Q: A proline sits amid the hydrophobic side chains of this site, with arginines and aspartates around them. The target is an S1 motif domain-containing protein from a Planctomycetota bacterium, and the binder is a helical minibinder of 66 residues.

Target sequence: MSCDWLKPYIGCVVVCDLDEFYLVIGTLTDVSDLHLAFVDADLHDHREANSTKEVYVMETRKIGVRVNRARLAIPLHRLVGISRMDEVVA

Starting binder: SFLETIARLMEKYKDDEEMQELLQKIEDLYIAAGGHDIAYDEEFFDLLTALEELRRKREAEEAAAA

Predicted starting complex, target first:
């Protein structure tokens, strides 16, 4: 799978959907054909949440990223979707 | 997939002991942790960072040798 389409997101605060229950919200620092690398990230397991993913993202935009990983890498094949935080609409 | 990419790199660099050792560590960690649990492991971040650095170095060496 090519990772070239992800390169414009490097340096941006992004919202990544990984699967039904997981989000990553953080600063994308590198991409490869194996992985995405983040700093200052929230790896969010939505199974423990009492709101929708959409509400969680809107709260995060308002209050800032609830960092729980200073450094985070995820396998590229886990990525379902990606958005810039500043492009998320209410 | 992740493991398919690892296997391709292991074959491409089959005579490269440094690359083989690093790729083996990454594969072992990925398998042991399972897919989504691997994201909790800062070692995974560090190993992939090292891998990308080594890949860049090897690609530069290949270009210089051509």
């Amino acid at each position: 799978m090519s990772c070239d389409w992800l390169k414009p997101y490097i340096g941006c605060v992004v919202v990544c959907d990984l699967d039904e229950f997981y989000l990553v919200i953080g600063t994308l620092t590198d991409v490869s054909d194996l992985h995405l690398a983040f700093v200052d990230a929230d790896l969010h397991d939505h199974r423990e949440a009492n709101s929708t993913k959409e509400v969680y993202v809107m709260e995060t935009r308002k209050i800032g990223v609830r960092v729980n990983r200073a450094r985070l890498a995820i396998p590229l094949h886990r990525l379902v979707g990606i958005s810039r935080m500043d492009e998320v609409v209410a | 997939s992740f493991l398919e990419t690892i296997a391709r790199l292991m074959e491409k660099y089959k005579d490269d002991e440094e690359m083989q050792e690093l790729l083996q560590k990454i594969e072992d960690l990925y398998i042991a942790a399972g897919g989504h649990d691997i994201a909790y492991d800062e070692e995974f971040f560090d190993l992939l960072t090292a891998l990308e650095e080594l890949r860049r170095k090897r690609e530069a060496e290949e270009a210089a040798a051509a």

How do the two meet?

A: Every structure and binding effect discussed here is a computed prediction, with no measurement behind it. The proline is target P75, and binder F2, Y30, I38 and F44 gather around it. The binder's first helix leans on target L34, its third reaches target Y22, L43 and R69, and its fourth lies across the target's strands, with salt bridges to target R71 and D33.

Q: What does F44L do in the fourth helix?

A: Binder F44 rests on target A73 and P75. With leucine, predicted affinity is about unchanged, so the starting design remains the current lead. L44 finds no steady contact and the pose shifts: binder I38 moves from target P75 to L18, Y22 and R78, while binder Y40 leaves target L43 and R69. The gains may offset the losses.

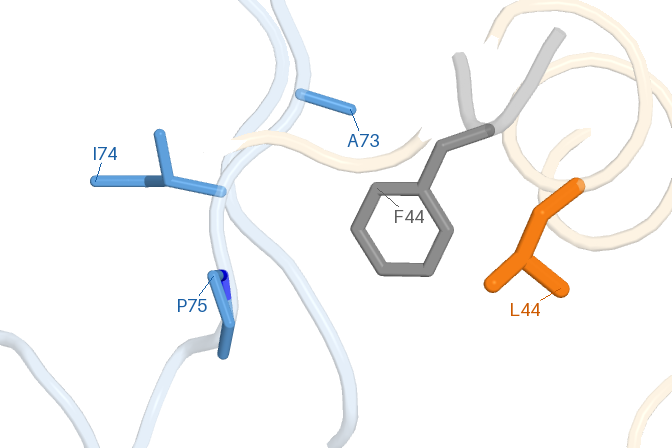
F44L beside target A73, I74 and P75, with the old side chain gray, the new one orange and target residues blue. Only one of the repeated predictions is pictured each time, with dashes for its possible hydrogen bonds; only those that persist from model to model count as bonds in the text.

Q: What about L9A+Y40F+E42V+F45R?

A: Binder L9 grazes target L34, Y40 lies against target L43 and R69, E42 pairs with target R71, and F45 covers target A37, R71, L72 and A73. The variant scores far below the lead and is dropped. It cannot be placed on the target reliably. Removing an acid and adding an arginine near target R71 could cause repulsion, but no single mutation can be blamed.

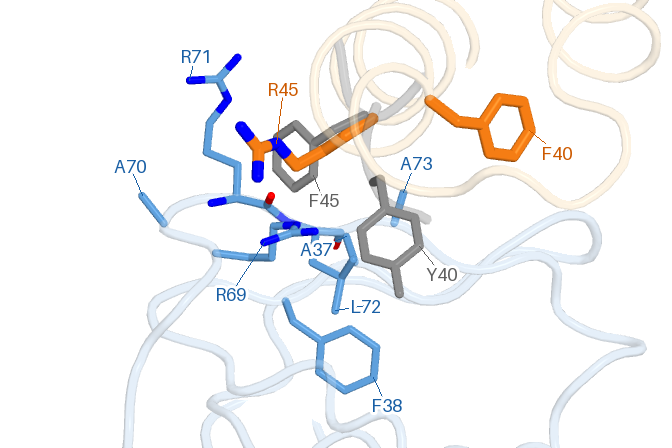
F45R and Y40F overlaid on the lead's pose, near target A37, R69, R71, L72 and A73.

Q: And F44I?

A: This again replaces the ring on target A73 and P75, and it scores level with the lead, which stays. Like leucine, isoleucine holds no lasting contact. The binder shifts, its I38 trading target P75 for L18 and Y22, and its T5 meeting target D33. The interface seems able to rearrange around either smaller side chain.

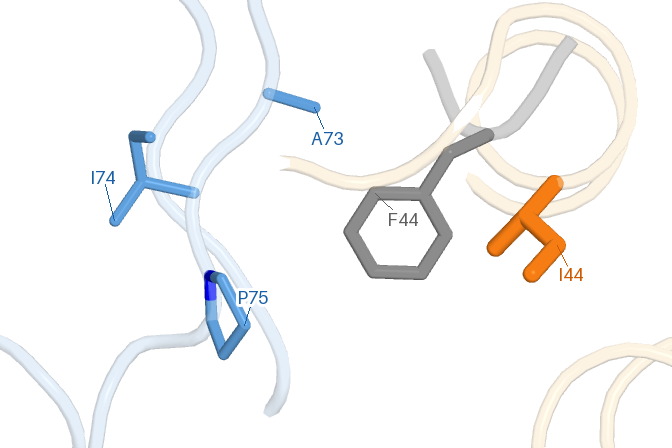
F44I with target A73, I74 and P75.

Q: How does Y40E fare in the third helix?

A: The tyrosine contacts target L43 and R69. Glutamate is expected to help, and the variant becomes the current lead. E40 only brushes those same residues, so direct contacts do not explain the gain. A negative charge may simply suit the neighborhood of target R69.

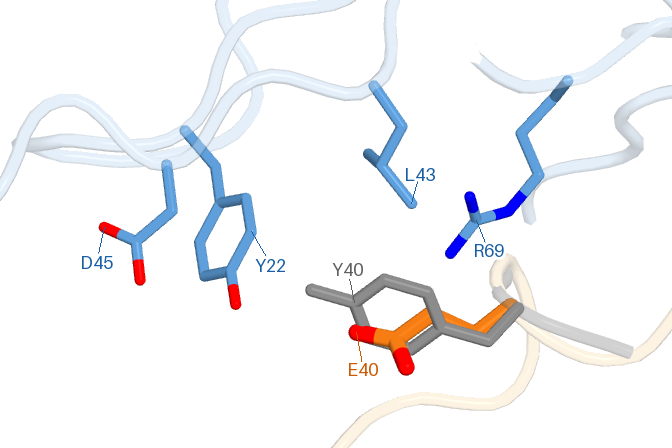
Y40E among target Y22, L43, D45 and R69.

Q: Next door, what happens with A39M?

A: Alanine hardly reaches target L43, L72, A73, I74 and R78. Predicted affinity increases with methionine, which is carried forward. M39 settles against target L18, L43, I74 and P75, and binder L9 now meets target L34. The long, flexible side chain probably fills a hydrophobic hollow that alanine leaves empty.

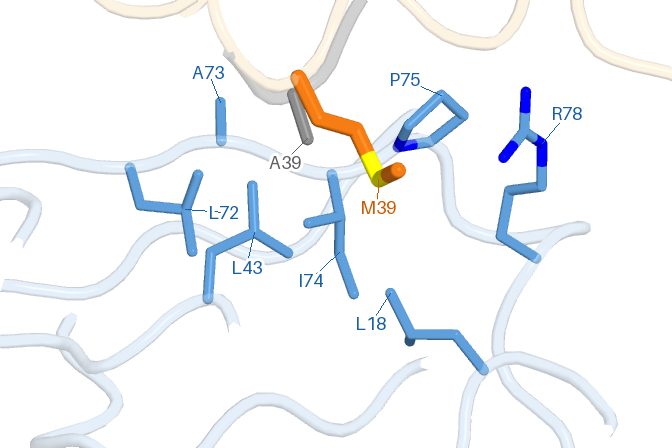
A39M with target L18, L43, I74, P75 and their neighbors.

Q: What if that residue becomes aromatic, with M39F?

A: Methionine spans target L18, L43, I74 and P75. Phenylalanine scores below it, so M39 stays. The ring keeps target L43 and I74 and adds Y22, but gives up L18 and P75. Binder L9 and Y30 also lose their packing. A rigid ring may be unable to follow the hollow's shape.

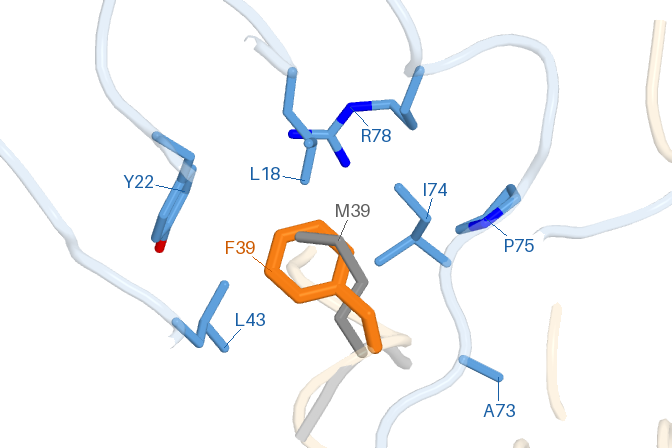
M39F with target L18, Y22, L43, I74 and P75.

Q: And M39L+L48F?

A: Besides the methionine in the hollow, this changes binder L48, which sits on target L34 and H35 from the fourth helix. Predicted affinity decreases sharply, and neither mutation is kept. L39 reaches only target L18 and I74, F48 adds target A73 to the old contacts, and binder Y30 leaves target P75. An underfilled hollow or crowding by the new ring could be responsible.

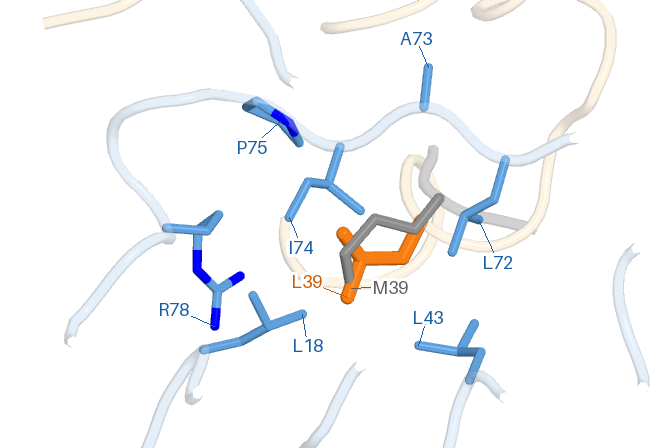
M39L with target L18, L43, I74 and P75.

Q: What does F2L+E52S do?

A: Binder F2, in the first helix, bridges target L34 and P75. Binder E52, in the fourth, touches target S32 and lies near the like charge of target D33. The pair is expected to hurt, and the lead stands. S52 hydrogen-bonds to target D30, but L2 retains only target P75, and binder I6 and Y30 lose target L34 and P75 respectively. Thinner hydrophobic cover may outweigh the new bond, though the two mutations are not separated.

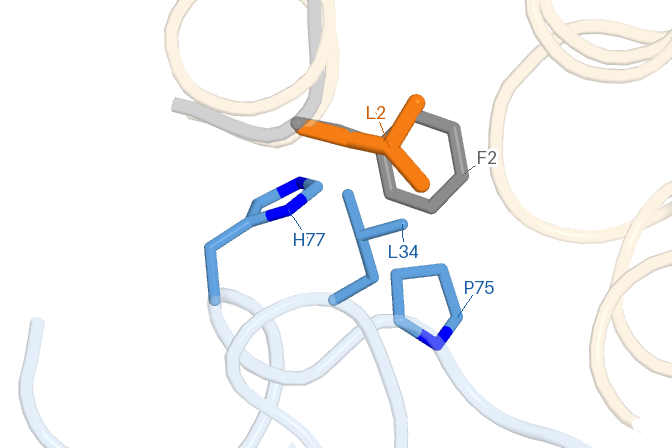
F2L near target L34, P75 and H77.

Q: How about H36D?

A: This third-helix histidine leans on target Y22. Aspartate scores above it and joins the lead. D36 still touches target Y22 and forms a salt bridge with target R78, which probably more than pays for approaching the negative charge of target D19.

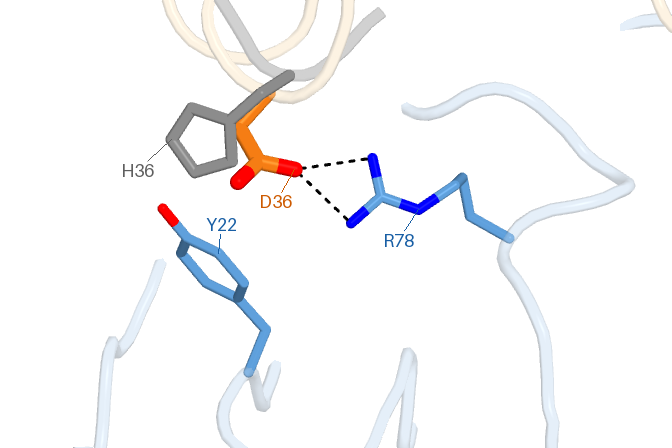
H36D with target Y22 and R78.

Q: What comes of L9V+E17P+A33E+G35S?

A: Binder L9 contacts target L34, and G35, in a loop, skims target R78. Binder E17 and A33, in the second helix, have no steady partner. Predicted affinity increases, and all four mutations are carried forward. S35 hydrogen-bonds to target R78, including through backbone, and binder F44 gains target I74. V9 only grazes target D33, P17 and E33 stay off the target, and binder D36 draws away from target D19 and Y22. The bonds to R78 are a plausible cause, but no variant isolates them.

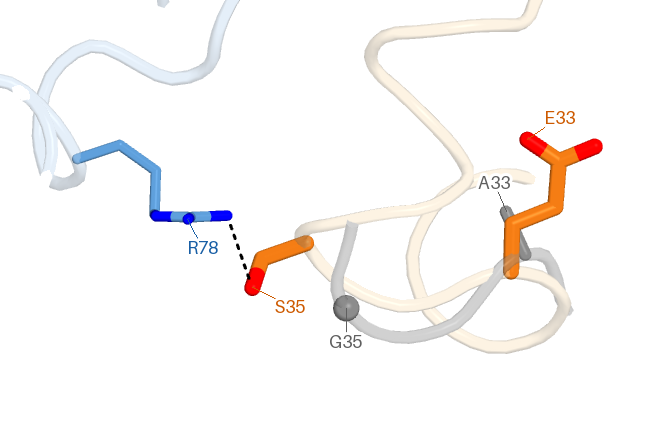
G35S and A33E with target R78.

Q: Farther along the fourth helix, what does R55A do?

A: Binder R55 forms a salt bridge with target D33. Alanine is expected to hurt badly, so the arginine stays. A55 makes no lasting contact, and binder E52 comes off target S32. Extra packing on target Y22 and R78 elsewhere does not compensate, which suggests that the bridge anchors this end of the helix.

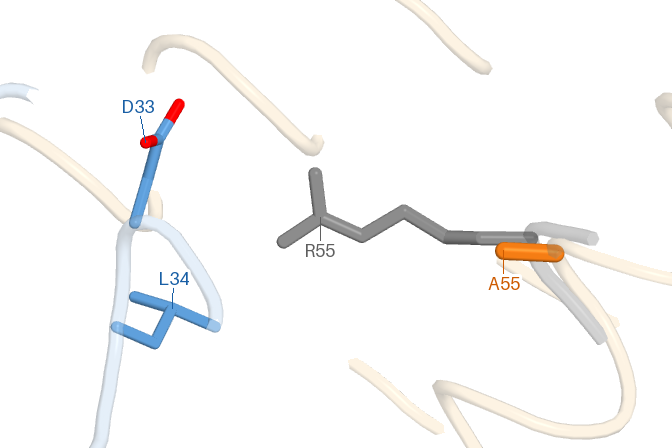
R55A with target D33 and L34.

Q: And M19V+E53K?

A: Neither binder M19, in the second helix, nor E53, in the fourth, has a steady target contact. The variant scores above the current lead and replaces it. The new residues do not engage the target either, so the contacts leave this gain unexplained. An effect on the binder's own fold or overall charge is possible.

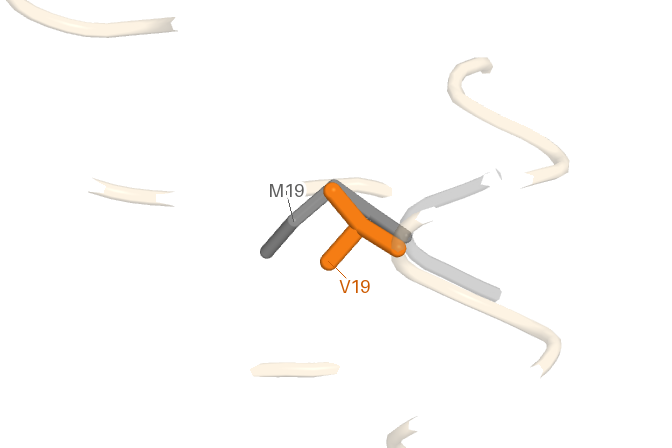
M19V, with no target residue close enough to be drawn.

Q: What about F2L+R8K+Y30Q+E42A?

A: Binder F2 covers target L34 and P75, and E42 both lies against target R71 and pairs with its charge. By now, binder R8 and Y30 only brush target D33 and P75 respectively. Predicted affinity decreases steeply, and the variant is set aside. L2 keeps just target P75, while the other three hold no steady contact. The pose shifts, and binder S35 loses its backbone bond to target R78. Losing the ring and the salt bridge could both matter, but their shares are unknown.

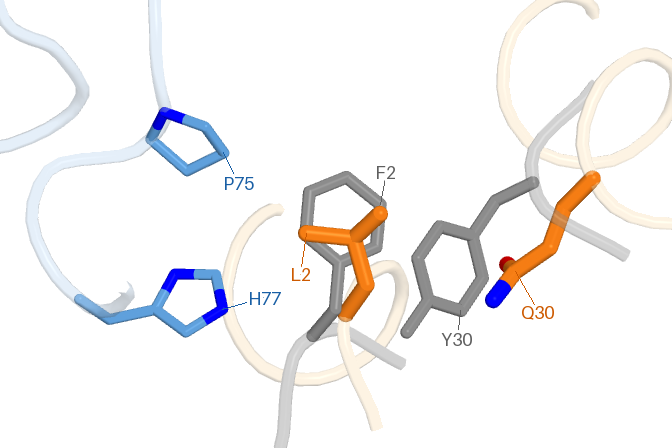
F2L and Y30Q near target P75 and H77, with the old binder overlaid on the new pose.

Q: How does R55M compare with the lead?

A: It swaps the arginine paired with target D33 for a long, neutral side chain. The variant scores far below the lead and is discarded. No dependable pose emerges, so there are no new contacts to read. Taken with alanine, it suggests that length cannot stand in for the charged group.

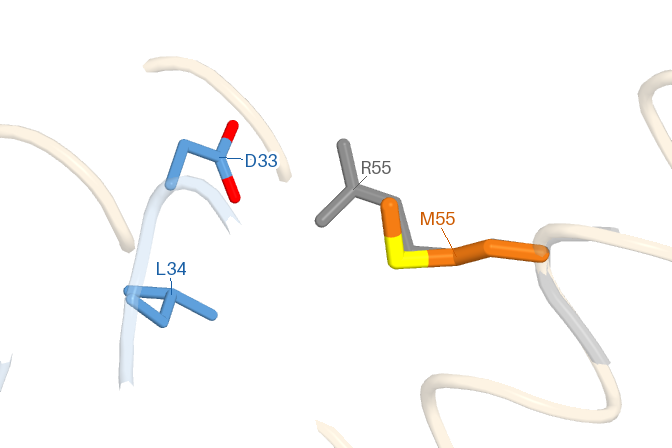
R55M overlaid on the lead's pose, beside target D33 and L34.

Q: What does reversing a charge with E40K do?

A: In the current lead, binder E40 rests on target R69 and has a salt bridge to it. Lysine leaves predicted affinity about where it is, and E40 is retained. K40 still lies along target R69 without the bridge. That pairing therefore seems to add little, and the earlier gain from Y40E may owe more to replacing tyrosine with a flexible polar residue than to negative charge.

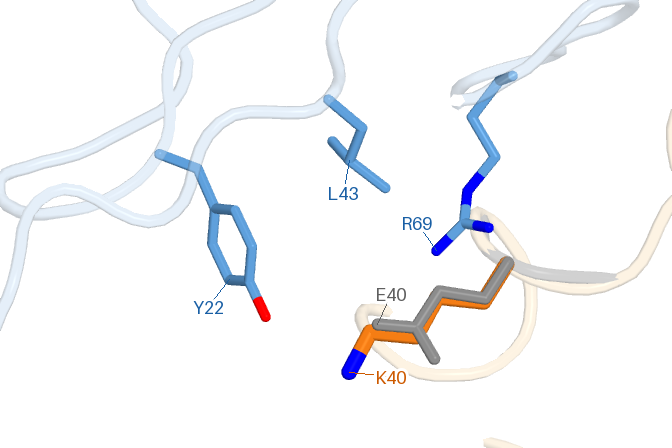
E40K with target Y22, L43 and R69.

Q: And S1Q, at the binder's N terminus?

A: Serine makes only glancing contact with target H77. Glutamine scores about the same and is not adopted. It too merely grazes target H77, although binder M39 picks up target R78. This position is probably too peripheral to matter much.

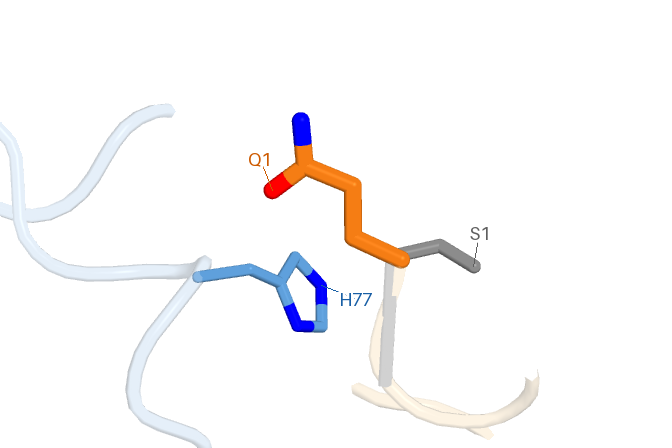
S1Q beside target H77.

Q: What happens with R55T?

A: The residue replaced is again the salt-bridge partner of target D33. Threonine is expected to hurt greatly, and the lead keeps R55. T55 has no steady contact, and binder E42, F44 and E52 lose packing on target R71, I74 and S32 respectively. Binder F2 gains target H77, but E52 nears the like charge of target D30. A short polar group apparently replaces arginine's charge and reach no better than alanine or methionine does.

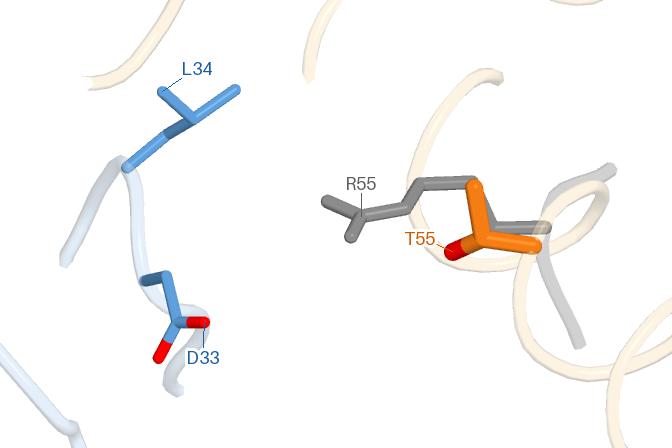
R55T with target D33 and L34.

Q: Which design comes out best overall?

A: The one carrying L9V+E17P+M19V+A33E+G35S+H36D+A39M+Y40E+E53K. It scores far above the start, and its interface is predicted with confidence.

Final binder: SFLETIARVMEKYKDDPEVQELLQKIEDLYIAEGSDDIMEDEEFFDLLTALEKLRRKREAEEAAAA

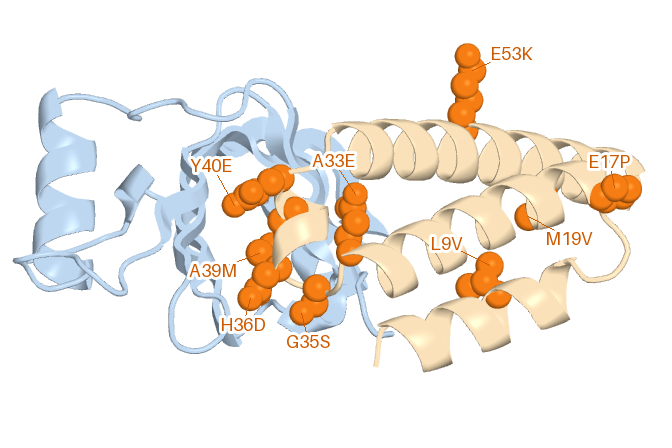
The final complex, with the target pale blue, the binder pale orange and side chains that differ from the start as orange spheres.

Q: So what does this target want from a binder?

A: The predictions favor a hydrophobic center with matched charges around it. The clearest preferences are arginine at binder position 55 for target D33, flexible methionine at 39 for the hollow of target L18, L43, I74 and P75, and aspartate at 36 for target R78. Support is less direct, coming from combined mutations, for serine at 35 beside target R78, phenylalanine at 2 over target L34 and P75, phenylalanine at 45 on the strands, leucine at 48 on target L34 and H35, and glutamate at 42 facing target R71.

Binder position 44 tolerates leucine or isoleucine, and position 40 takes either glutamate or lysine. The predictions argue against a neutral residue at 55, against alanine or phenylalanine at 39, and against combinations that strip away the ring at 2 or 45 together with the acid at 42.